# Antibody Fv variants against a toxin from Alphaproteobacteria

The target is a toxin from Alphaproteobacteria: MAEFLLTPRALSDLDAIAEYTIVHWGRQQAETYISDLISRMEWLAADPNLGTPRDEVAPGYRSFPQGQHVLFYLVDQDHIAIIGIPHKSMDIEAHLI

The starting Fv, with VH and VL each numbered sequentially: VH: EVQLVQSGAEVKKPGASVKVSCKASGYTSTSLLTHWVRQAPGQGLEWIGYILRLVSETTYRRKFQGRVTMTADTSTSTVYMELSSLRSEDTAVYYCARVILGSTSQYFAYWGQGTLVTVSS VL: DVQVTQSPSSLSASVGDRVTITCRSSQSVTRLKGNNALSWYLHKPGKAPQLLIYEASNRASGVPDRFSGSGSGTDFTLTISSLQPEDFATYYCQQSLEFPTTFGQGTKVEIK

Predicted structure:
Amino acid sequence: MAEFLLTPRALSDLDAIAEYTIVHWGRQQAETYISDLISRMEWLAADPNLGTPRDEVAPGYRSFPQGQHVLFYLVDQDHIAIIGIPHKSMDIEAHLI
Amino acid sequence: EVQLVQSGAEVKKPGASVKVSCKASGYTSTSLLTHWVRQAPGQGLEWIGYILRLVSETTYRRKFQGRVTMTADTSTSTVYMELSSLRSEDTAVYYCARVILGSTSQYFAYWGQGTLVTVSS
Amino acid sequence: DVQVTQSPSSLSASVGDRVTITCRSSQSVTRLKGNNALSWYLHKPGKAPQLLIYEASNRASGVPDRFSGSGSGTDFTLTISSLQPEDFATYYCQQSLEFPTTFGQGTKVEIK
């Protein structure tokens, strides 16, 4: 089974995205949006090469957009580690480094 | 201010299960994450895992994988931790804990009062 | 997994003393931006742990300024500049760079 793991930063990002979405669009929209992010993480874990190399941010980083956010991850032997979930309008380096 | 209120102390026999609850109150704009941490007598603090209650996303420390289940009641701000196949070394005070929303690290700003679980034959 | 080790395991001190506790991680817990995924807690018998310091050097809300934290990389220090009677407790450091998040074994501070 393909797996992903959330780093503490990525978990914090996901928590903040969920709260923001609840406040602005309600709980049902947030459940859908967060579930879609998680499904994308599972999809990337199954084939990590689907994301774009982002070594300019940090060595080994890859990214894939989902909704208004971008999933950043590292590939390990049998899983991926989600390292951050910045909003697509954010300064990526300021958020991730 | 967030207050985390846990269910009361439990006495269990080896092989049983225990389900501890944790309910947030007071402060309504808080993190959706609940972590669980325990302390056995004479030991330090040990992280068990977390649940993101919106979608029941969980991660457990490997030693507890297969014995711990965390669930949430989405309507009541209550989360549960169930530990099965109890052994005497599971005797501990179990704490729920929460982080500050928007931090980039998982440090525990809010703690429940603790639930003593005693496993004895 | 990242492990953290505290020193000393226990100490005895008098009210007014300066107390220093160290925490060493098995690998760097400093992120590329320079912030540290390391926190300190105070734990008294019969009470929940209390956050003192987050990100190595930031005092949590309501924590007296006699508590300070410093360090980076693998070496971190909690300092109590003038020990008070209420500071009798066990102190823990925690790394939160990666899961599993882990705590040091604790440092028991006894007041004479």

Every structure and binding effect described here is computed rather than measured.

## Variant 1

Basically, VH p.Leu32Phe with VH p.Leu52Asn pushes predicted binding sharply downward. In the starting design, the backbone of VH Leu32 in CDR-H1 hydrogen-bonds to target Asp15, and VH Leu52 in CDR-H2 rests against target Leu14. The variant cannot be placed reliably on the toxin. Added bulk at 32 or lost hydrophobic contact at 52 could be responsible. The starting design remains the incumbent, the best so far.

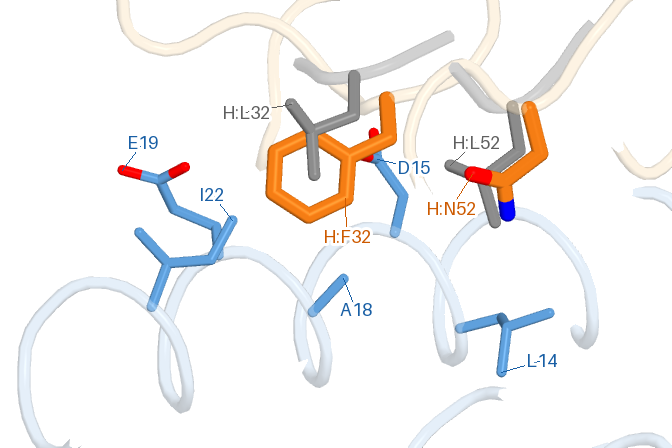
VH p.Leu32Phe and p.Leu52Asn, overlaid on the earlier pose near target Leu14 and Asp15, with old side chains gray, new ones orange and target residues blue. Only one of the repeated predictions is pictured each time, with dashes for its possible hydrogen bonds; a bond that most other predictions lack is treated as absent in the text.

## Variant 2

With VH p.Ser105His and VL p.Phe99Ile, predicted affinity decreases greatly. VH Ser105 in CDR-H3 only grazes target Ser12, whereas VL Phe99 in CDR-L3 lies against target Thr7, Pro8 and Leu11. No dependable pose emerges for the variant. Isoleucine may cover that patch less well than a flat ring, or histidine may crowd its neighbors.

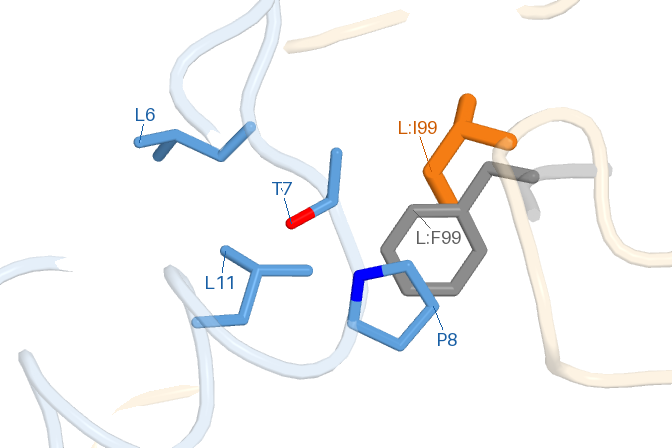
VL p.Phe99Ile beside target Leu6, Thr7, Pro8 and Leu11.

## Variant 3

Computationally, the binder carrying VL p.Lys33Leu and VL p.Phe99Asp binds comparably to the incumbent, which stays. The pose, however, is different. VL Lys33 in CDR-L1 hydrogen-bonds to the backbone of target Ala94 and Ile97, while its leucine replacement lies among target Ala18, Ile22, Arg27, Ala30, Glu31 and Ile34. VL Asp99 merely brushes target Pro8. A tie in another pose says little about whether the original interface tolerates either replacement.

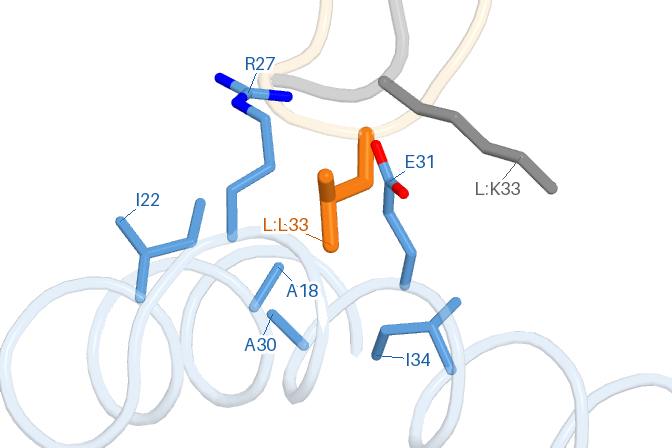
VL p.Lys33Leu near target Ala18, Ile22 and Ile34, with the old binder overlaid on the new pose.

## Variant 4

Given VH p.Arg53Ser and VH p.Thr104Met, the variant is expected to fall far short of the incumbent in binding. VH Arg53 in CDR-H2 sits near the likewise positive target Arg27, and VH Thr104 in CDR-H3 skims target Pro8, Arg9 and Ser12. Removing a repulsion would ordinarily help, yet the variant has no trustworthy pose. The old contacts do not explain this.

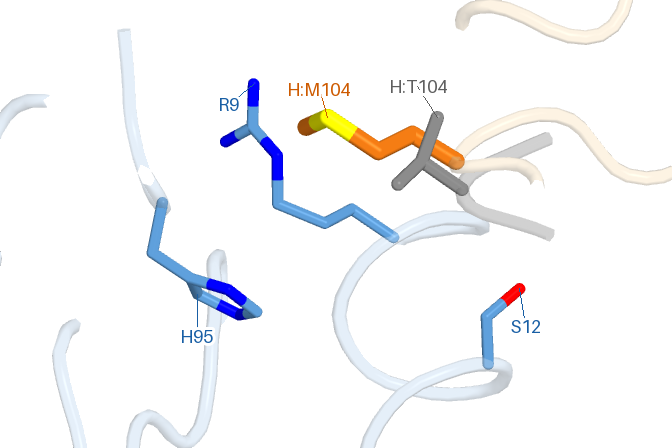
VH p.Thr104Met, overlaid on the earlier pose near target Arg9, Ser12 and His95.

## Variant 5

VH p.Leu52Glu with VH p.Arg53Met pushes modelled binding steeply downward. The pair removes the leucine touching target Leu14 and the charge near target Arg27, leaving the pose uncertain. Burying glutamate against a hydrophobic residue is plausibly costly. Both polar replacements at VH 52 fit that reading, although neither is tested alone.

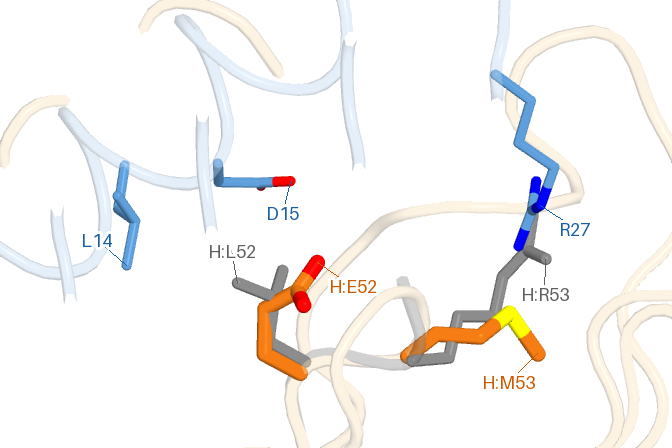
VH p.Leu52Glu and p.Arg53Met, overlaid on the earlier pose near target Leu14, Asp15 and Arg27.

## Variant 6

With VL p.Arg31His and VL p.Leu97Tyr, affinity is predicted to increase. VL Arg31 in CDR-L1 holds a positive charge close to target Arg9. Histidine, shorter and mostly neutral, hydrogen-bonds to that arginine instead. VL 97 in CDR-L3 only grazes target Pro8, before and after. Trading repulsion for a hydrogen bond is the likelier explanation, but the two effects cannot be separated. Both replacements enter the new incumbent.

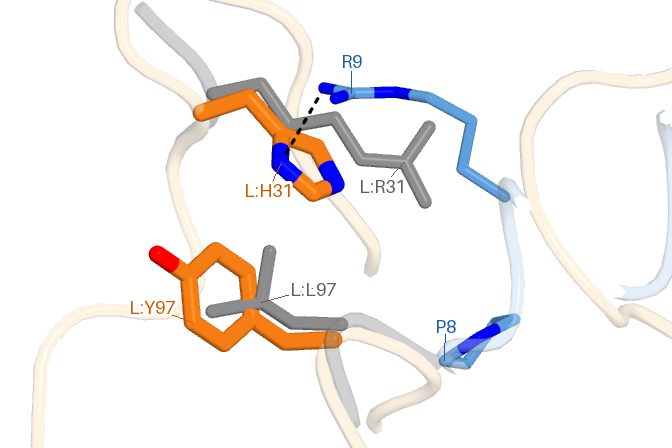
VL p.Arg31His and p.Leu97Tyr beside target Pro8 and Arg9.

## Variant 7

Computationally, the binder carrying VL p.Lys33Val compares very unfavorably with the incumbent. VL Lys33 holds the toxin's C-terminal end through a hydrogen bond to the Ala94 backbone, plus packing and a backbone-to-backbone bond with Ile97. With valine, no convincing pose remains. A short, beta-branched side chain probably cannot maintain this arrangement, which is also absent with leucine in variant 3.

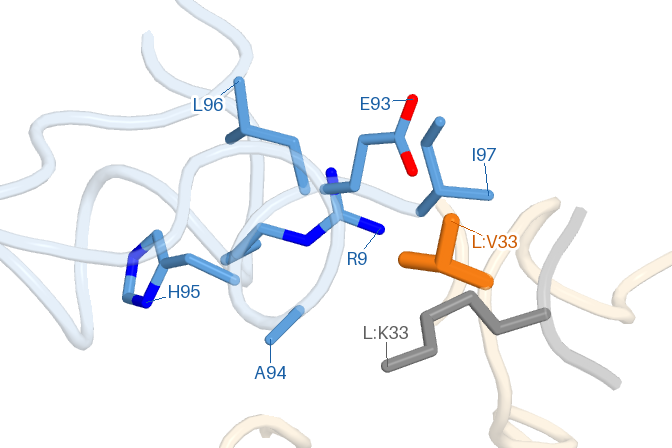
VL p.Lys33Val, overlaid on the earlier pose near target Ala94, His95 and Ile97.

## Variant 8

Given VH p.Leu32Gly, the variant is expected to surpass the incumbent in binding, and takes its place. VH Leu32 touches target Ala18 and bonds through its backbone to target Asp15, whereas glycine makes no lasting contact. Meanwhile, a backbone hydrogen bond to target Ser12 passes from VH Ser103 to VH Ser105. Direct contacts do not explain the gain. Glycine's small size and flexibility may let the loops settle better against the helix.

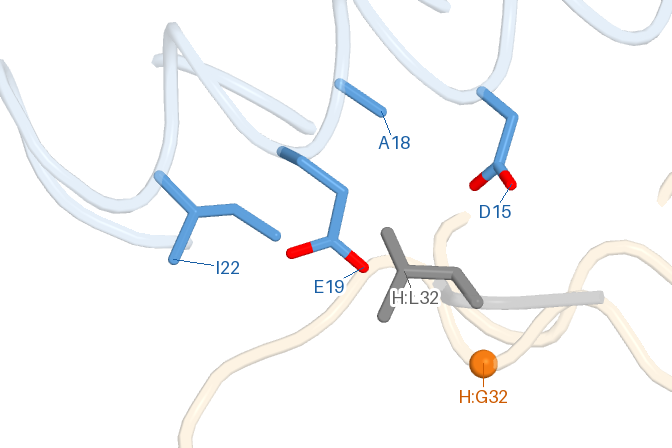
VH p.Leu32Gly beside target Asp15, Ala18, Glu19 and Ile22.

## Variant 9

Basically, VH p.Leu54Arg drives predicted binding far downward. VH Leu54 in CDR-H2 nestles against target Arg27, Ala30, Glu31 and Ile34. The variant adopts another pose, in which the arginine hydrogen-bonds to the backbone of target Val75. A long cation probably suits neither the nonpolar part of the original patch nor its Arg27.

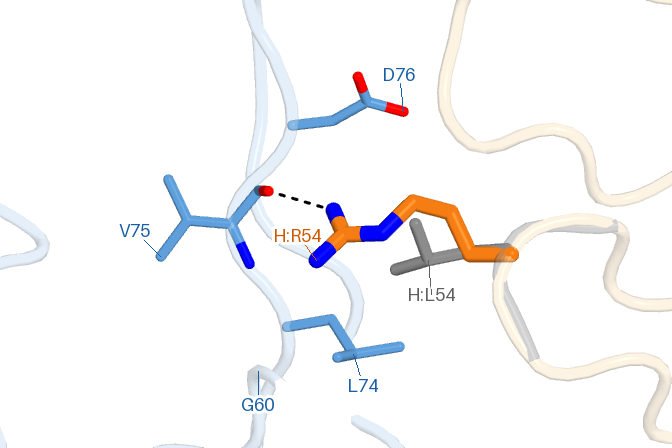
VH p.Leu54Arg near target Gly60, Leu74, Val75 and Asp76, with the old binder overlaid on the new pose.

## Variant 10

In the event of VL p.His31Asp, affinity is expected to stay about level. The hydrogen bond to target Arg9 becomes a salt bridge, and VH Thr30 gains a hydrogen bond to target Glu19 and contact with target Ile22. The cost of stripping water from charged groups may offset these additions. The incumbent keeps histidine.

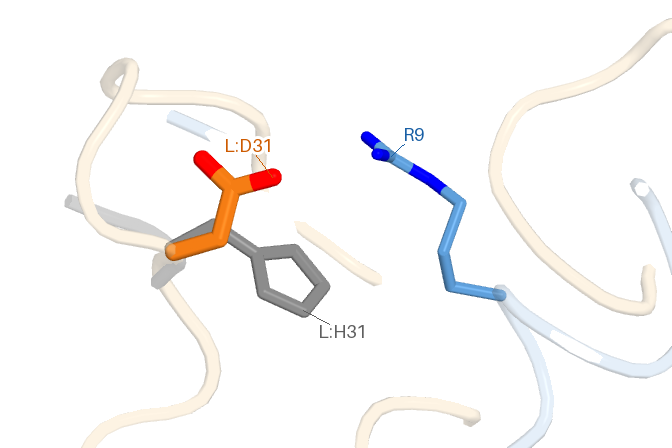
VL p.His31Asp beside target Arg9.

## Variant 11

Computationally, the binder carrying VH p.Thr30Ala and VH p.Tyr50Glu binds much less favorably than the incumbent. VH Thr30 in CDR-H1 leans on target Glu19, and VH Tyr50 in CDR-H2 covers target Leu11. The variant has no reliable placement. Swapping an aromatic ring for a carboxylate beside leucine looks unfavorable, though trimming the threonine may also contribute.

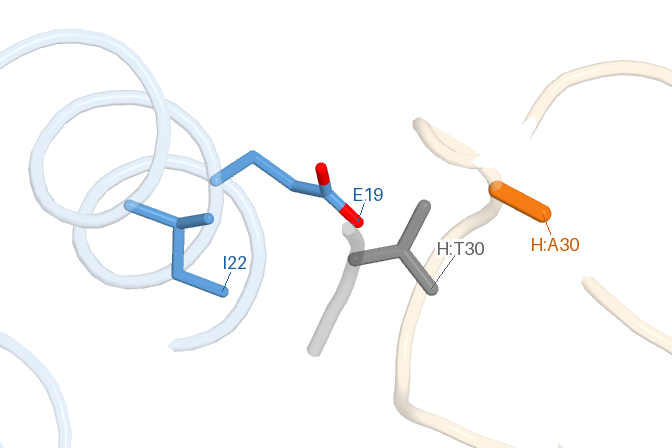
VH p.Thr30Ala, overlaid on the earlier pose near target Glu19 and Ile22.

## Variant 12

Given VH p.Glu57Leu and VH p.Thr104Leu, the variant is expected to outperform the incumbent in binding. VH 57 in CDR-H2 contacts target Ile38 before and after, but leucine offers a hydrophobic partner in place of a charged one. VH 104 stays peripheral, skimming target Arg9 and Ser12 but no longer Pro8. The better match to Ile38 is a plausible cause, though it is not isolated. Both replacements are carried forward.

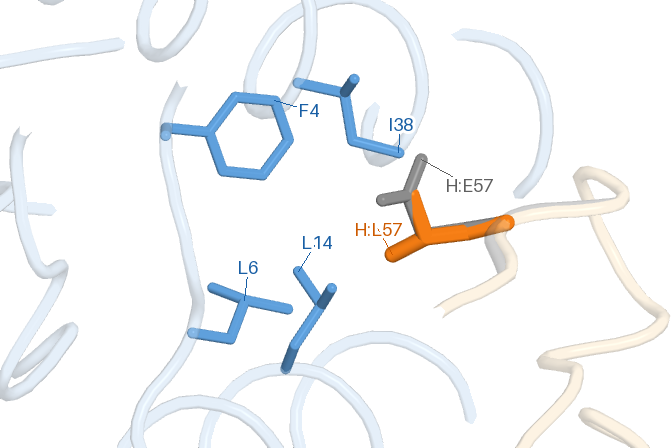
VH p.Glu57Leu beside target Phe4, Leu6, Leu14 and Ile38.

## Variant 13

VH p.Arg53Lys moves predicted binding essentially nowhere. The arginine sits near target Arg27, while lysine keeps the positive charge but finds no consistent partner. This suggests that the close approach of the two arginines costs little. The incumbent is unchanged.

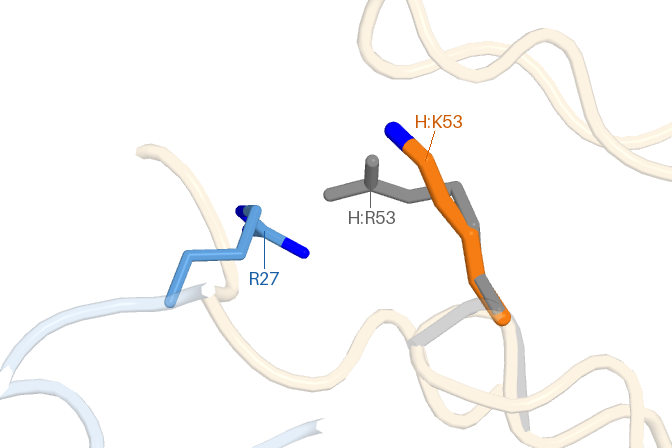
VH p.Arg53Lys beside target Arg27.

## Variant 14

With VH p.Val55Thr and VL p.Phe99Val, affinity is predicted to decrease. In CDR-H2, threonine keeps valine's contacts with target Ile34 and Ile38 but brings a hydroxyl to a nonpolar surface. VL Val99 retains target Pro8 and loses Thr7 and Leu11. VH Leu52 also parts from target Leu14, and VH Ser105 loses its backbone bond to target Ser12. Either replacement could be loosening the fit.

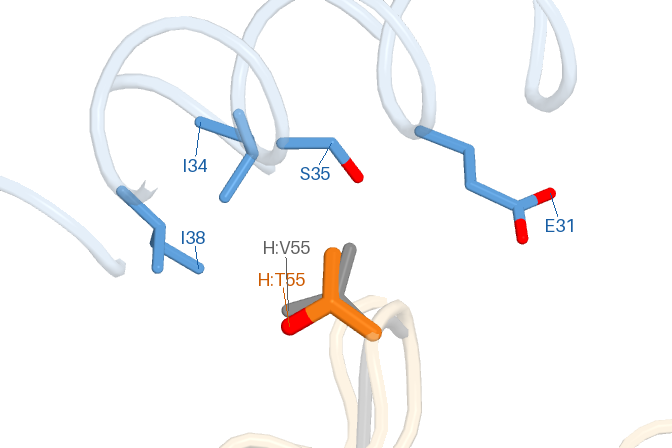
VH p.Val55Thr beside target Glu31, Ile34, Ser35 and Ile38.

## Variant 15

Computationally, the binder carrying VH p.Leu54Ile and VL p.Glu98Arg is on a par with the incumbent. VH Ile54 keeps target Ile22, Ala30 and Glu31 but gives up Ile34. In CDR-L3, VL 98 goes from brushing target Pro8 to resting on Thr7, while VL Lys33 adds contact with target His95. A similar hydrophobe seems tolerable at VH 54, though gains and losses may cancel. Neither replacement is kept.

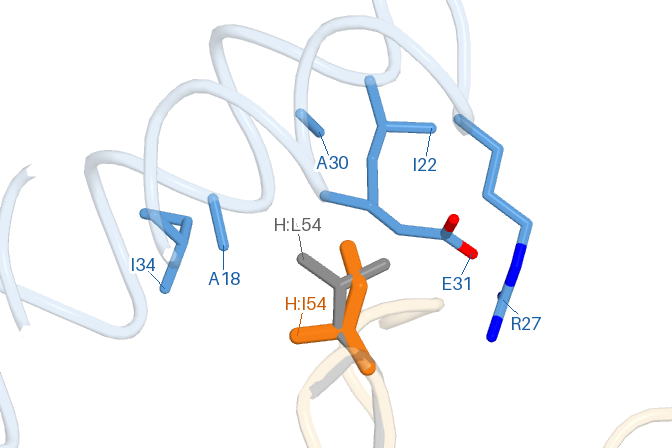
VH p.Leu54Ile beside target Ile22, Ala30, Glu31 and Ile34.

## Variant 16

Given VH p.Leu101Tyr and VL p.Phe99Ser, the variant is expected to fall short of the incumbent in binding. VH Leu101 in CDR-H3 spans target Asp15 and Glu19, whereas tyrosine meets only Glu19. VL Ser99 surrenders the ring's packing and just grazes target Leu6 and Pro8. VL His31 regains a hydrogen bond to target Arg9 that the incumbent now lacks, but VH Ser31 loses its backbone bond to target Glu19. Reduced packing at either replaced position may explain the decline.

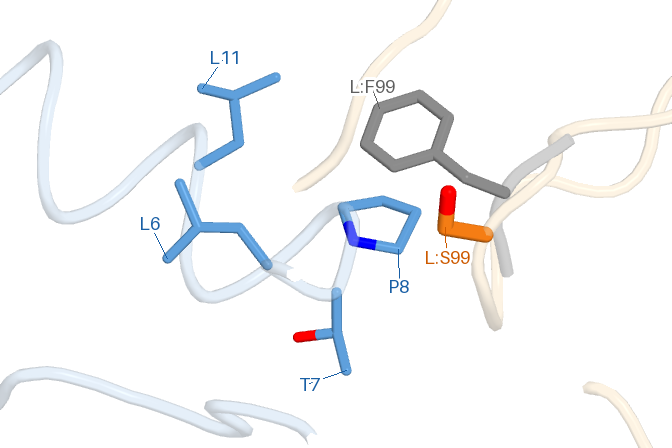
VL p.Phe99Ser beside target Leu6, Thr7, Pro8 and Leu11.

## Variant 17

Basically, VH p.Val55Thr with VL p.Glu98Ile sends predicted binding sharply downward. The pose shifts: VH 55 leaves target Ile34 and Ile38 for faint contact with Leu14, Asp15 and Ala18, and VL 98 brushes target Asp78 instead of Pro8. VH Leu57 loses target Ile38, and the backbone bonds from VH Ser31 and Ser105 to target Glu19 and Ser12 disappear. Both variants containing VH Thr55 fare poorly, suggesting a preference for valine, but each carries a second replacement.

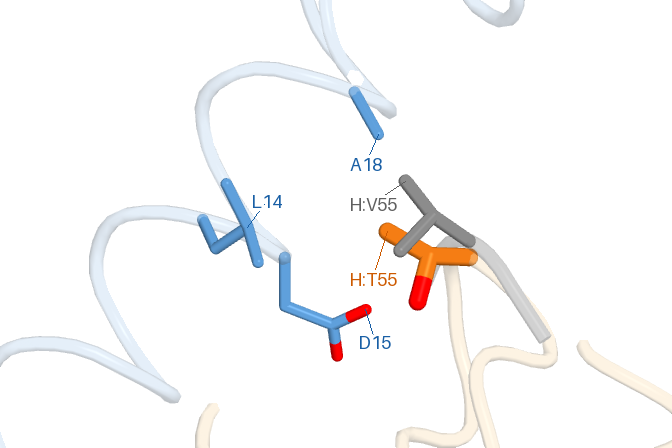
VH p.Val55Thr near target Leu14, Asp15 and Ala18, with the old binder overlaid on the new pose.

## What the predictions favor

The best design is variant 12, predicted to bind far better than the start. It carries VH p.Leu32Gly, p.Glu57Leu and p.Thr104Leu, with VL p.Arg31His and p.Leu97Tyr.

Its sequence is: VH: EVQLVQSGAEVKKPGASVKVSCKASGYTSTSGLTHWVRQAPGQGLEWIGYILRLVSLTTYRRKFQGRVTMTADTSTSTVYMELSSLRSEDTAVYYCARVILGSLSQYFAYWGQGTLVTVSS VL: DVQVTQSPSSLSASVGDRVTITCRSSQSVTHLKGNNALSWYLHKPGKAPQLLIYEASNRASGVPDRFSGSGSGTDFTLTISSLQPEDFATYYCQQSYEFPTTFGQGTKVEIK

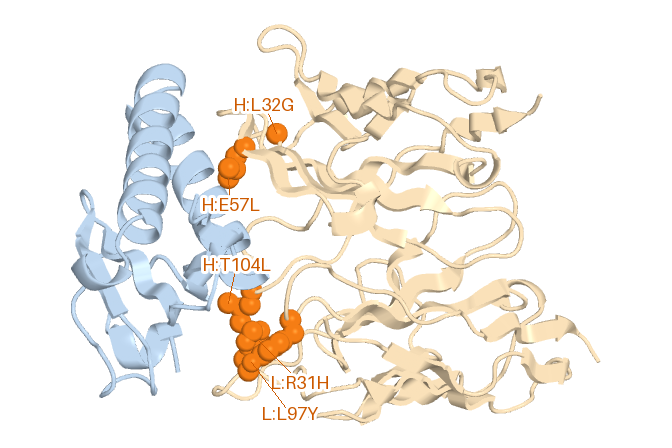
The final complex, with the target pale blue, the binder pale orange and side chains differing from the start as orange spheres.

The predictions favor hydrophobic coverage of the toxin's helices. Aliphatic VH Leu54, Val55 and Leu57 together cover target Ile22, Ile34 and Ile38, and VH Leu52 meets target Leu14. VH Leu33, VH Tyr50 and VL Phe99 gather around target Leu11, with the phenylalanine also reaching target Thr7 and Pro8. VH Leu101 lies across target Asp15 and Glu19.

Polar contacts complete the modelled interface. The small VH residues Ser29, Thr30 and Ser31 hydrogen-bond to target Glu19, with Ser31 also reaching Asp15. VH Gln106 and the VH Ser105 backbone engage target Ser12, and VL Lys33 holds the toxin's C-terminal end. Glycine is favored over leucine at VH 32, while histidine and aspartate serve about equally at VL 31, near target Arg9.

The clearest things to avoid are arginine at VH 54 and valine at VL 33. Paired replacements argue more tentatively against arginine at VL 31, polar or charged substitutes at VH 50, 52, 55 and 57, and loss of the ring at VL 99 in this pose. Overall, the predictions favor matching side-chain chemistry to each patch while preserving the pose, and an added contact alone does not guarantee a gain.